# Side-chain edits in a nanobody designed against a DUF2750 domain-containing protein

The target was a DUF2750 domain-containing protein from Oceanospirillaceae.

Target sequence: MRFTPYDEEYAAVPELRGAELLDYFLLRAFETEEVWSLREGKDWMIRDASEHRVMSLWPYKRYASDAALDIWQSGRPDAVALEYFLEDIIPELIADNILFDVMPRNGETGFLISPQKLASIFEGMMDAGEYRLDG

Starting nanobody, numbered sequentially along the chain: QVQLVESGGGLVQPGGSLRLSCAASRSLSSFSSMGWYRQAPGKERESVASHILGLFSDYADSVKGRFTISRDNAKNTVYLQMNSLKPEDTAVYYCTTLDRDTYRISWGQGTQVTVSS

Modelled complex:
């Protein structure tokens, strides 16, 4: 199991656009079974972004660290297990009407998605993984 | 529903080569990821090689430099060229895809690769 991006992969991230950012995040977070974001103190960093409150997500520490060094210097990279993210963190964020900003990089917004939709996608991927032989 | 049909597995001696094929029932442009997983008896399934977003290919460290993923868009087929095969490469190899729009993961039936004297 790899927990850092390959050099070619890392170099290609700036080329990702729109739904490609979500697709990349889903693939890597599903494989690693963990999700990275930023903390402020003991709480997750939640930012105002136009008309939304958002929490950033990455599949690897390196991307979260890059963002913290670049534009979110009060943030400290931290991870949670995917299962805990889905079962414990997402329900709280739904209650607080917070969106995810997936794979922000180079100071640009990533892919915005609701916690409900993201959880639905991961649950579908996990179900298909359990039944890897269709039919 | 997407159907994935693998072929090309078999018995080969250490140091030998095989090429696995995976024919998809749909254009490869409909997938954000295409790849190969393997599972040996008593072990967890592991990713072997993936082609991601049309932009890059990843390989497990254990196969890097020996295995190459490729594709033929006209034939809707993904390949895994396996060189310098070792006994530890013995496993059932599965073709996988991630649907670009629905995020459904699809799996083939698997093809057995056995590396033995």
């Amino acid at each position: 199991m790899r927990f850092t991006p390959y050099d070619e992969e890392y170099a290609a991230v700036p080329e990702l656009r729109g739904a490609e950012l979500l697709d990349y995040f889903l693939l890597r977070a599903f494989e690693t079974e963990e999700v990275w974001s930023l903390r402020e103190g003991k709480d997750w960093m939640i930012r105002d972004a136009s008309e939304h409150r958002v929490m950033s997500l990455w599949p690897y520490k390196r991307y979260a660290s890059d963002a913290a060094l670049d534009i979110w210097q009060s943030g400290r990279p931290d991870a949670v297990a995917l299962e805990y993210f889905l079962e414990d963190i997402i329900p709280e964020l739904i209650a607080d009407n917070i969106l995810f900003d997936v794979m922000p990089r180079n100071g640009e917004t990533g892919f915005l998605i609701s916690p409900q939709k993201l959880a639905s996608i991961f649950e579908g991927m996990m179900d298909a993984g359990e039944y890897r032989l269709d039919g | 529903q997407v159907q994935l049909v693998e072929s090309g597995g078999g018995l080969v001696q250490p140091g030998g080569s095989l090429r696995l094929s995976c024919a998809a029932s749909r254009s490869l442009s409909s997938f954000s990821s295409m790849g190969w997983y393997r599972q040996a008896p008593g072990k967890e399934r592991e990713s072997v090689a993936s082609h991601i977003l049309g932009l890059f290919s990843d390989y497990a460290d254990s196969v890097k430099g020996r295995f190459t993923i490729s594709r033929d868009n006209a034939k809707n087929t993904v390949y895994l060229q396996m060189n310098s095969l070792k006994p530890e490469d013995t496993a059932v190899y599965y073709c996988t895809t991630l649907d670009r729009d629905t995020y459904r993961i699809s799996w083939g039936q698997g093809t057995q690769v056995t590396v033995s004297s």

All structures and outcomes described here were computed, and none was measured.

## Round 1. Positions 103 and 105

In models of the complex, the Tyr103→His + Ile105→Pro variant bound about as favorably as the starting design, which served as the reference. Neither had a reliable pose on the target, so no contacts could be assigned to these CDR3 residues. The edits were not kept.

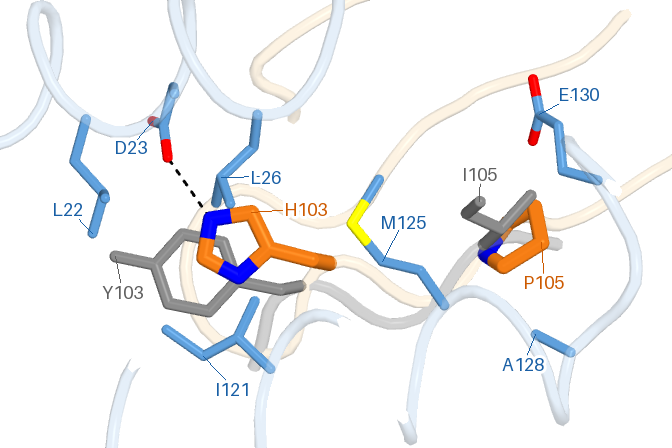
Tyr103→His + Ile105→Pro with target residues including Asp23, Leu26 and Met125, showing old side chains in gray, new ones in orange and the target's residues in blue. Here and below, any dashes link polar atoms that lie close in one sampled model; only those that persist from model to model count as bonds in the text.

## Round 2. Positions 52 and 103

Modeling suggested that, upon Ile52→Trp + Tyr103→Pro, the binder lost affinity for the target. The edits enlarged a CDR2 side chain and constrained the CDR3 backbone, but with the pose still uncertain, contacts could not explain the decline. Both were discarded.

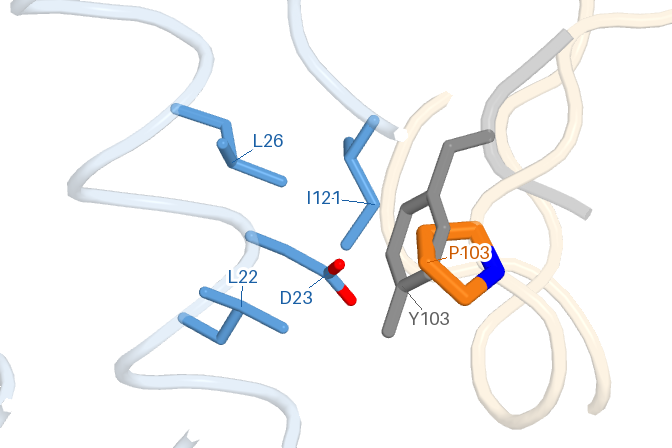
Tyr103→Pro with target Leu22, Asp23, Leu26 and Ile121.

## Round 3. Position 104

The Arg104→Gly form of the binder was predicted to grip the target about as tightly as the reference. Removing this long, positive CDR3 side chain left the pose unresolved, and the starting design remained the reference.

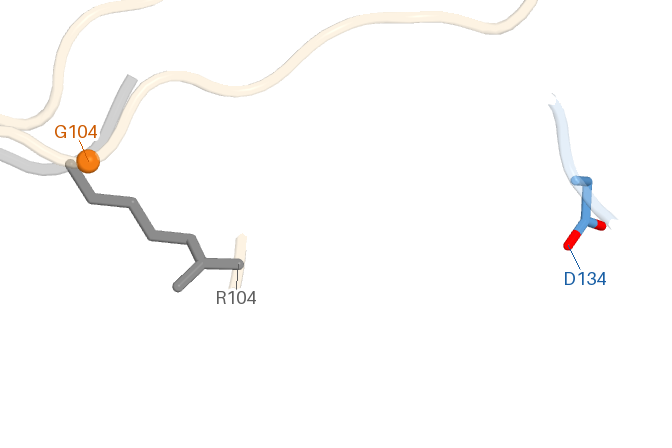
Arg104→Gly with target Asp134.

## Round 4. Position 32

The Ser32→Ile variant was expected to show far stronger binding than the reference. A credible pose emerged, with the new CDR1 isoleucine lying against the target's helical residues Asp23 and Leu27. Replacing a small polar group with a branched hydrocarbon probably gave the loop a nonpolar surface to settle against that helix. This variant became the reference.

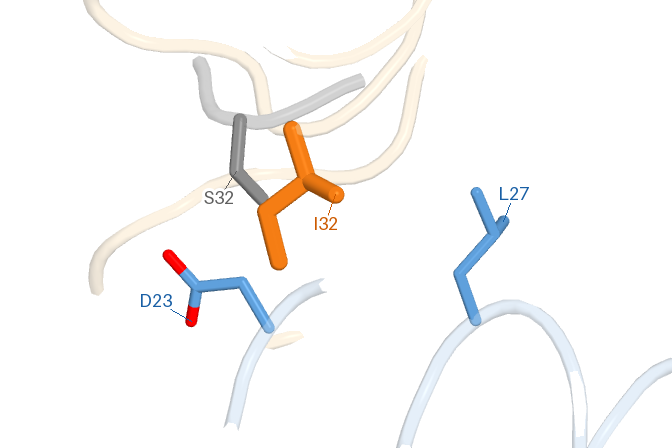
Ser32→Ile with target Asp23 and Leu27.

## Round 5. Position 55

Leu55→Lys made the binder, by prediction, tighter than the reference. In CDR2, the leucine had rested on target Leu16, whereas the lysine lay along target Glu20 and formed a salt bridge with it. The binder's Leu53 picked up the Leu16 contact. The gain plausibly came from adding a charge pair while that nonpolar residue stayed covered. Lys55 was carried forward.

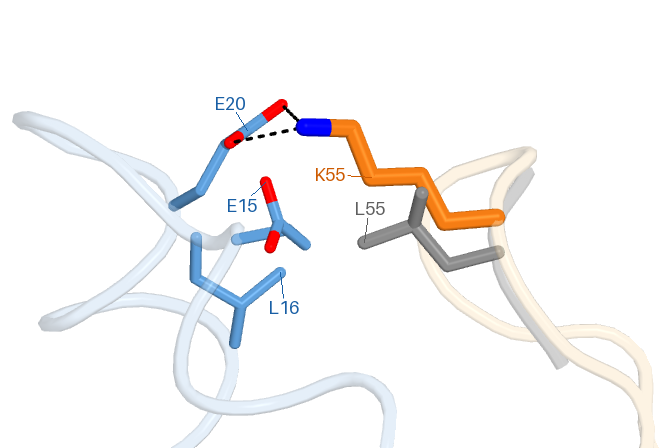
Leu55→Lys with target Glu15, Leu16 and Glu20.

## Round 6. Positions 56 and 104

For the binder carrying Phe56→Glu + Arg104→Phe, the computed association was strongly disfavored relative to the reference. Phe56 in CDR2 had nestled against target Glu9, Ala12 and Tyr24, and Arg104 against target Ala128; the variant had no dependable pose. Trading an aromatic ring for a carboxylate beside Glu9 could have both removed packing and added repulsion, although the edits were not separated. Neither was kept.

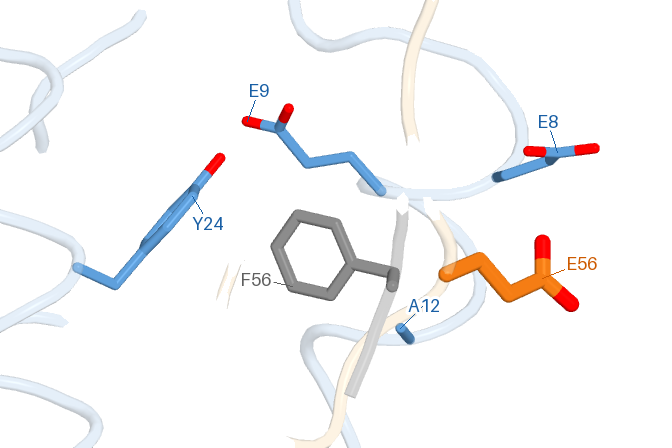
Phe56→Glu, overlaid on the earlier design's pose, with target Glu8, Glu9, Ala12 and Tyr24.

## Round 7. Positions 32 and 52

In models of the complex, the Ile32→Val + Ile52→Asn variant bound less favorably than the reference. The shorter Val32 still met target Asp23 but no longer reached Leu27. Asn52 kept the isoleucine's contact with Leu27, though it now presented a polar amide to a hydrocarbon. Either change could have weakened the packing around that leucine, and the reference stood.

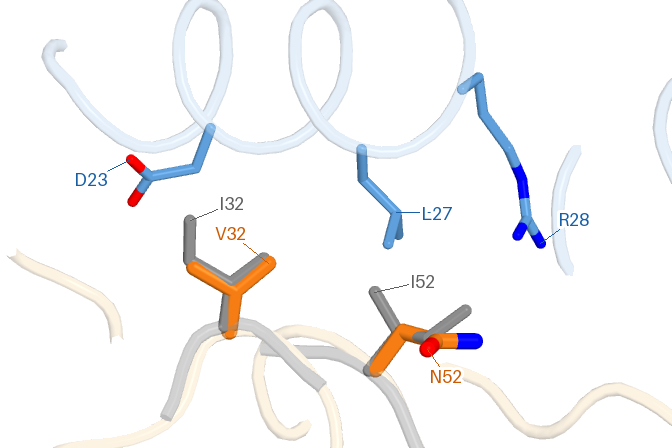
Ile32→Val + Ile52→Asn with target Asp23, Leu27 and Arg28.

## Round 8. Positions 98 and 99

Modeling suggested that, upon Leu98→Phe + Asp99→Ser, the binder gained affinity. Within CDR3, Leu98 had touched only target Leu27, while the larger phenylalanine also reached Met125. Position 99 made no lasting target contact in either form. Wider nonpolar coverage was a reasonable explanation, but removing a negative charge from a binder facing an acidic surface might also have helped. Both edits entered the reference.

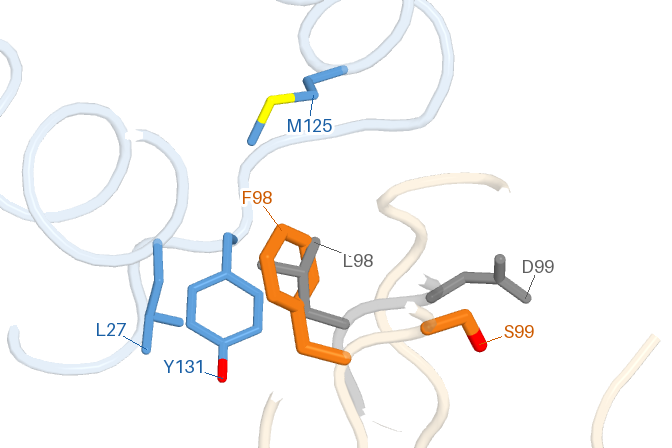
Leu98→Phe + Asp99→Ser with target Leu27, Met125 and Tyr131.

## Round 9. Positions 55 and 104

The Lys55→Leu + Arg104→Gly form was predicted to grip the target much less tightly. Lys55 had paired with target Glu20 and donated a hydrogen bond to the backbone of Glu15; leucine could do neither and only grazed the site. Gly104 gave up the contact with target Ala128, and the binder's Leu53 lost target Leu16. The result agreed with the preference for lysine in round 5, though the glycine may have added to the loss. Both edits were dropped.

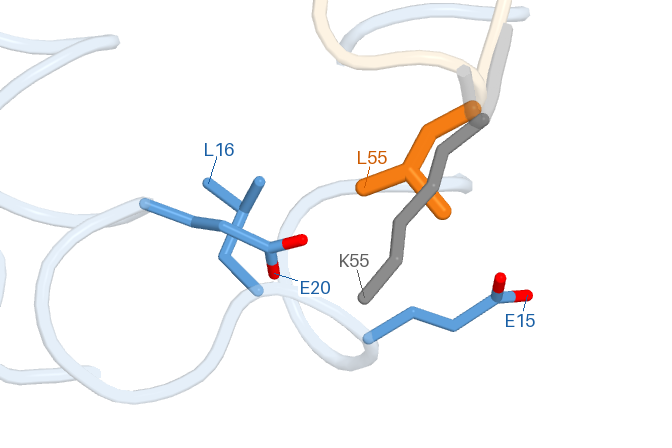
Lys55→Leu with target Glu15, Leu16 and Glu20.

## Round 10. Position 105

The Ile105→Met variant was expected to show binding on par with the reference. Isoleucine had leaned on Tyr131 in a target loop, whereas the more flexible methionine found no stable partner. That contact therefore seemed to contribute little. The reference was unchanged.

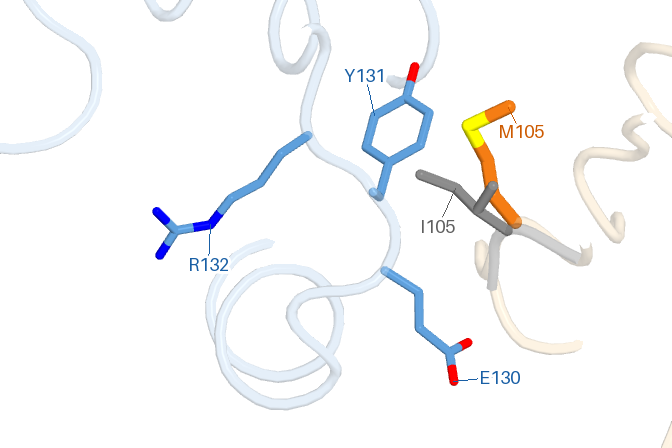
Ile105→Met with target Glu130, Tyr131 and Arg132.

## Round 11. Position 105

Ile105→Val left the modeled binder neither appreciably tighter nor looser. The smaller side chain touched target Leu133 in place of Tyr131. As with methionine, exchanging one aliphatic group for another appeared to matter little here, and the edit was not adopted.

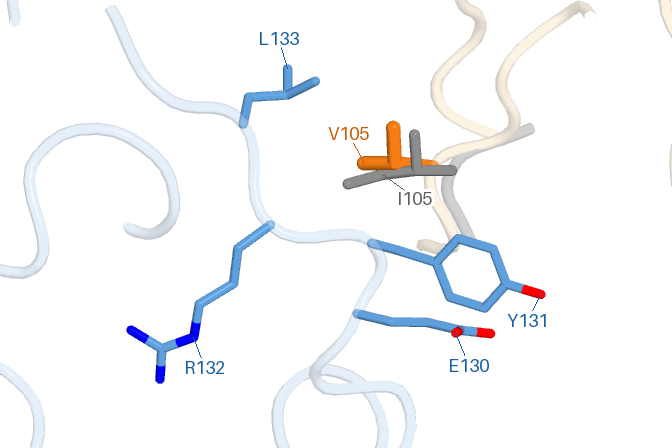
Ile105→Val with target Glu130, Tyr131, Arg132 and Leu133.

## Round 12. Positions 32 and 105

For the binder carrying Ile32→Met + Ile105→His, the predicted association was heavily disfavored. Met32 retained target Asp23 but lost Leu27, and His105 made no persistent contact. Elsewhere, the binder's Tyr103 lost its hydrogen bond to Asp23 and Leu53 left target Glu20, while Lys55 gained target Leu16. Because losing the Tyr131 contact had been tolerated at position 105, suspicion fell on Met32, although histidine was not tested alone. The variant was set aside.

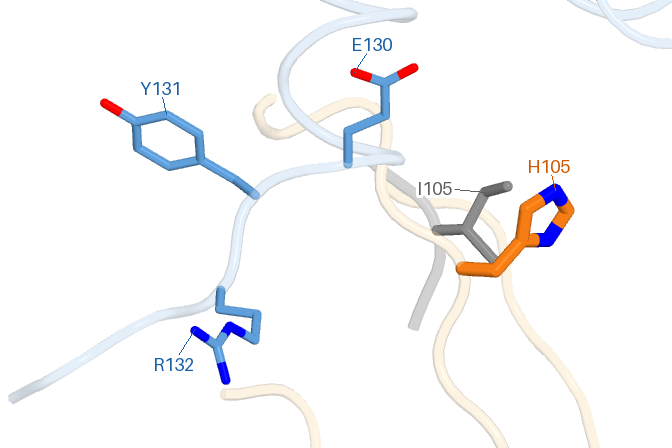
Ile105→His with target Glu130, Tyr131 and Arg132.

## Round 13. Positions 52 and 98

In models of the complex, the Ile52→Phe + Phe98→Asp variant bound far less favorably than the reference. Phe52 still met target Leu27, but Asp98 only brushed that residue and lost Met125. New contacts of binder Lys55 with target Leu16, and of binder Phe56 with target Glu8, did not compensate. A carboxylate on a nonpolar patch was the likelier cause, though added bulk at position 52 could not be excluded. Neither edit was retained.

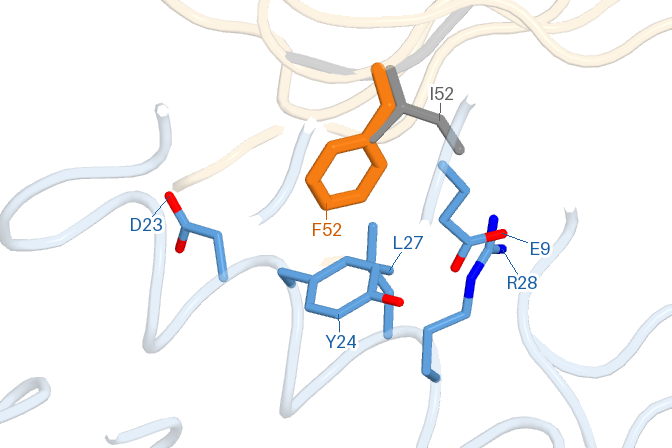
Ile52→Phe with target Glu9, Asp23, Tyr24, Leu27 and Arg28.

## Round 14. Positions 53 and 103

Modeling suggested that, upon Leu53→Gly + Tyr103→Val, the binder lost much of its affinity. Leu53 had covered target Leu16 and Glu20. Tyr103 had hydrogen-bonded to target Asp23 while lying against Leu26, Ile121 and Met125. With both side chains cut back, no convincing pose remained, presumably because CDR2 and CDR3 lost support together. The reference was kept.

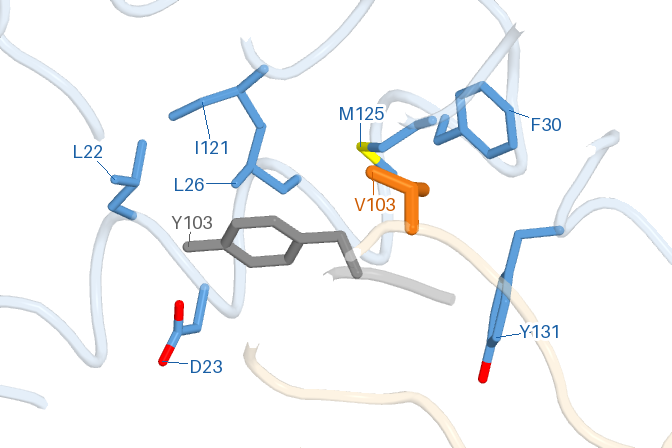
Tyr103→Val, overlaid on the earlier design's pose, with target residues including Asp23, Leu26, Ile121 and Met125.

## Round 15. Positions 32 and 59

The Ile32→Leu + Tyr59→Lys form was predicted to hold the target far more loosely. Leu32 touched target Asp23 but missed Leu27, and the binder's Leu53 lost target Glu20. Position 59 in CDR2 only skimmed target Tyr6 with either side chain. Since leucine and isoleucine are isomers, the result hinted that shape mattered at position 32, but Lys59 might have shared responsibility. Both edits were discarded.

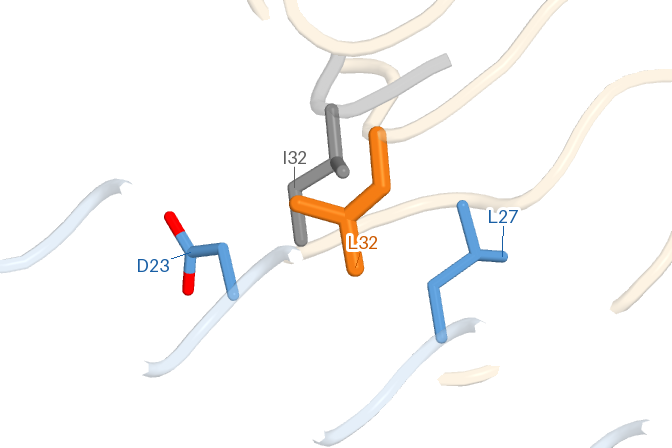
Ile32→Leu with target Asp23 and Leu27.

## Round 16. Positions 104 and 105

The Arg104→Leu + Ile105→Phe variant was expected to show stronger binding than the reference. Leu104 lay only lightly against target Gly124 and Ala128, where arginine had rested on Ala128. Phe105 exchanged target Tyr131 for the helical residues Leu27 and Phe30. The ring thus reached a nonpolar patch that the aliphatic residues tried here had missed, a plausible source of the gain, although it was not isolated from Leu104. Both edits were carried forward.

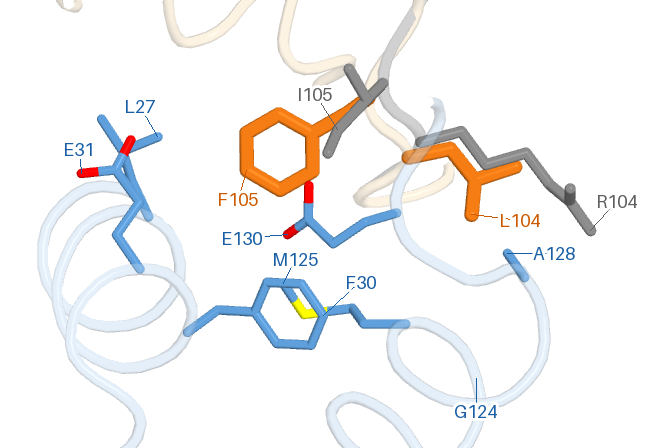
Arg104→Leu + Ile105→Phe with target residues including Leu27, Phe30, Gly124 and Ala128.

## Round 17. Positions 53 and 103

Leu53→Tyr + Tyr103→Phe made the binder, by prediction, much looser than the reference. Phe103 preserved the packing on target Leu26, Ile121 and Met125 but lacked the hydroxyl that had bonded to Asp23. Tyr53 made its own hydrogen bond to Asp23 and kept target Glu20, yet lost Leu16, and the binder's Phe56 lost target Tyr24. The relocated hydrogen bond apparently could not offset these losses. Neither edit was kept.

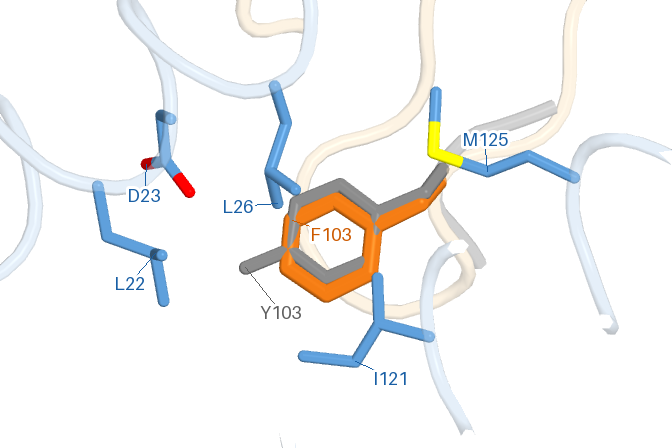
Tyr103→Phe with target Leu22, Asp23, Leu26, Ile121 and Met125.

## The final design and the target's preferences

The best design was that of round 16, carrying Ser32→Ile + Leu55→Lys + Leu98→Phe + Asp99→Ser + Arg104→Leu + Ile105→Phe. It had a confidently modeled interface and was predicted to bind far better than the starting nanobody.

Final sequence: QVQLVESGGGLVQPGGSLRLSCAASRSLSSFISMGWYRQAPGKERESVASHILGKFSDYADSVKGRFTISRDNAKNTVYLQMNSLKPEDTAVYYCTTFSRDTYLFSWGQGTQVTVSS

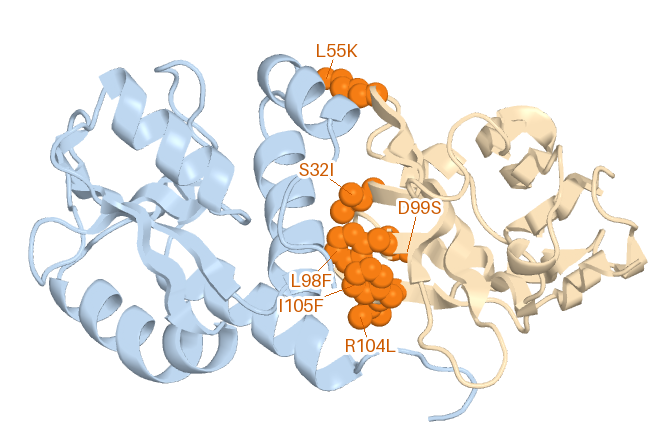
The whole final complex, with the target in pale blue, the binder in pale orange and side chains that differ from the start as orange spheres.

The predictions favored nonpolar coverage of the target's Leu26, Leu27, Phe30, Ile121 and Met125, supplied by the binder's Ile52 and by aromatic rings at positions 98, 103 and 105. Tyrosine suited position 103, where it also hydrogen-bonded to target Asp23. Isoleucine was preferred at position 32 and gave the clearest single-edit gain, although in the final model it contacted only Asp23. In CDR2, the models favored Leu53 against target Leu16 and Glu20, and Phe56 against Glu9, Ala12 and Tyr24.

Polar partners completed the interface. The best supported was the binder's Lys55, which engaged target Glu20 and the Glu15 backbone. Binder Arg100 paired with target Asp23, binder Asp58 paired with target Arg28 despite lying near the like-charged Glu9, and framework Trp107 packed against target Tyr131 and bonded to its backbone. These three binder positions were never varied.

The predictions argued against carboxylates at binder positions 56 and 98, replacing Ile32 or Ile52, shrinking or enlarging Leu53, and removing the Lys55 charge or the Tyr103 hydroxyl. Most of these cautions came from paired edits and so remained inferences. Overall, the models favored closely fitted hydrophobic side chains on the target's helices, with positive charges and hydrogen-bond donors facing the neighboring acidic residues.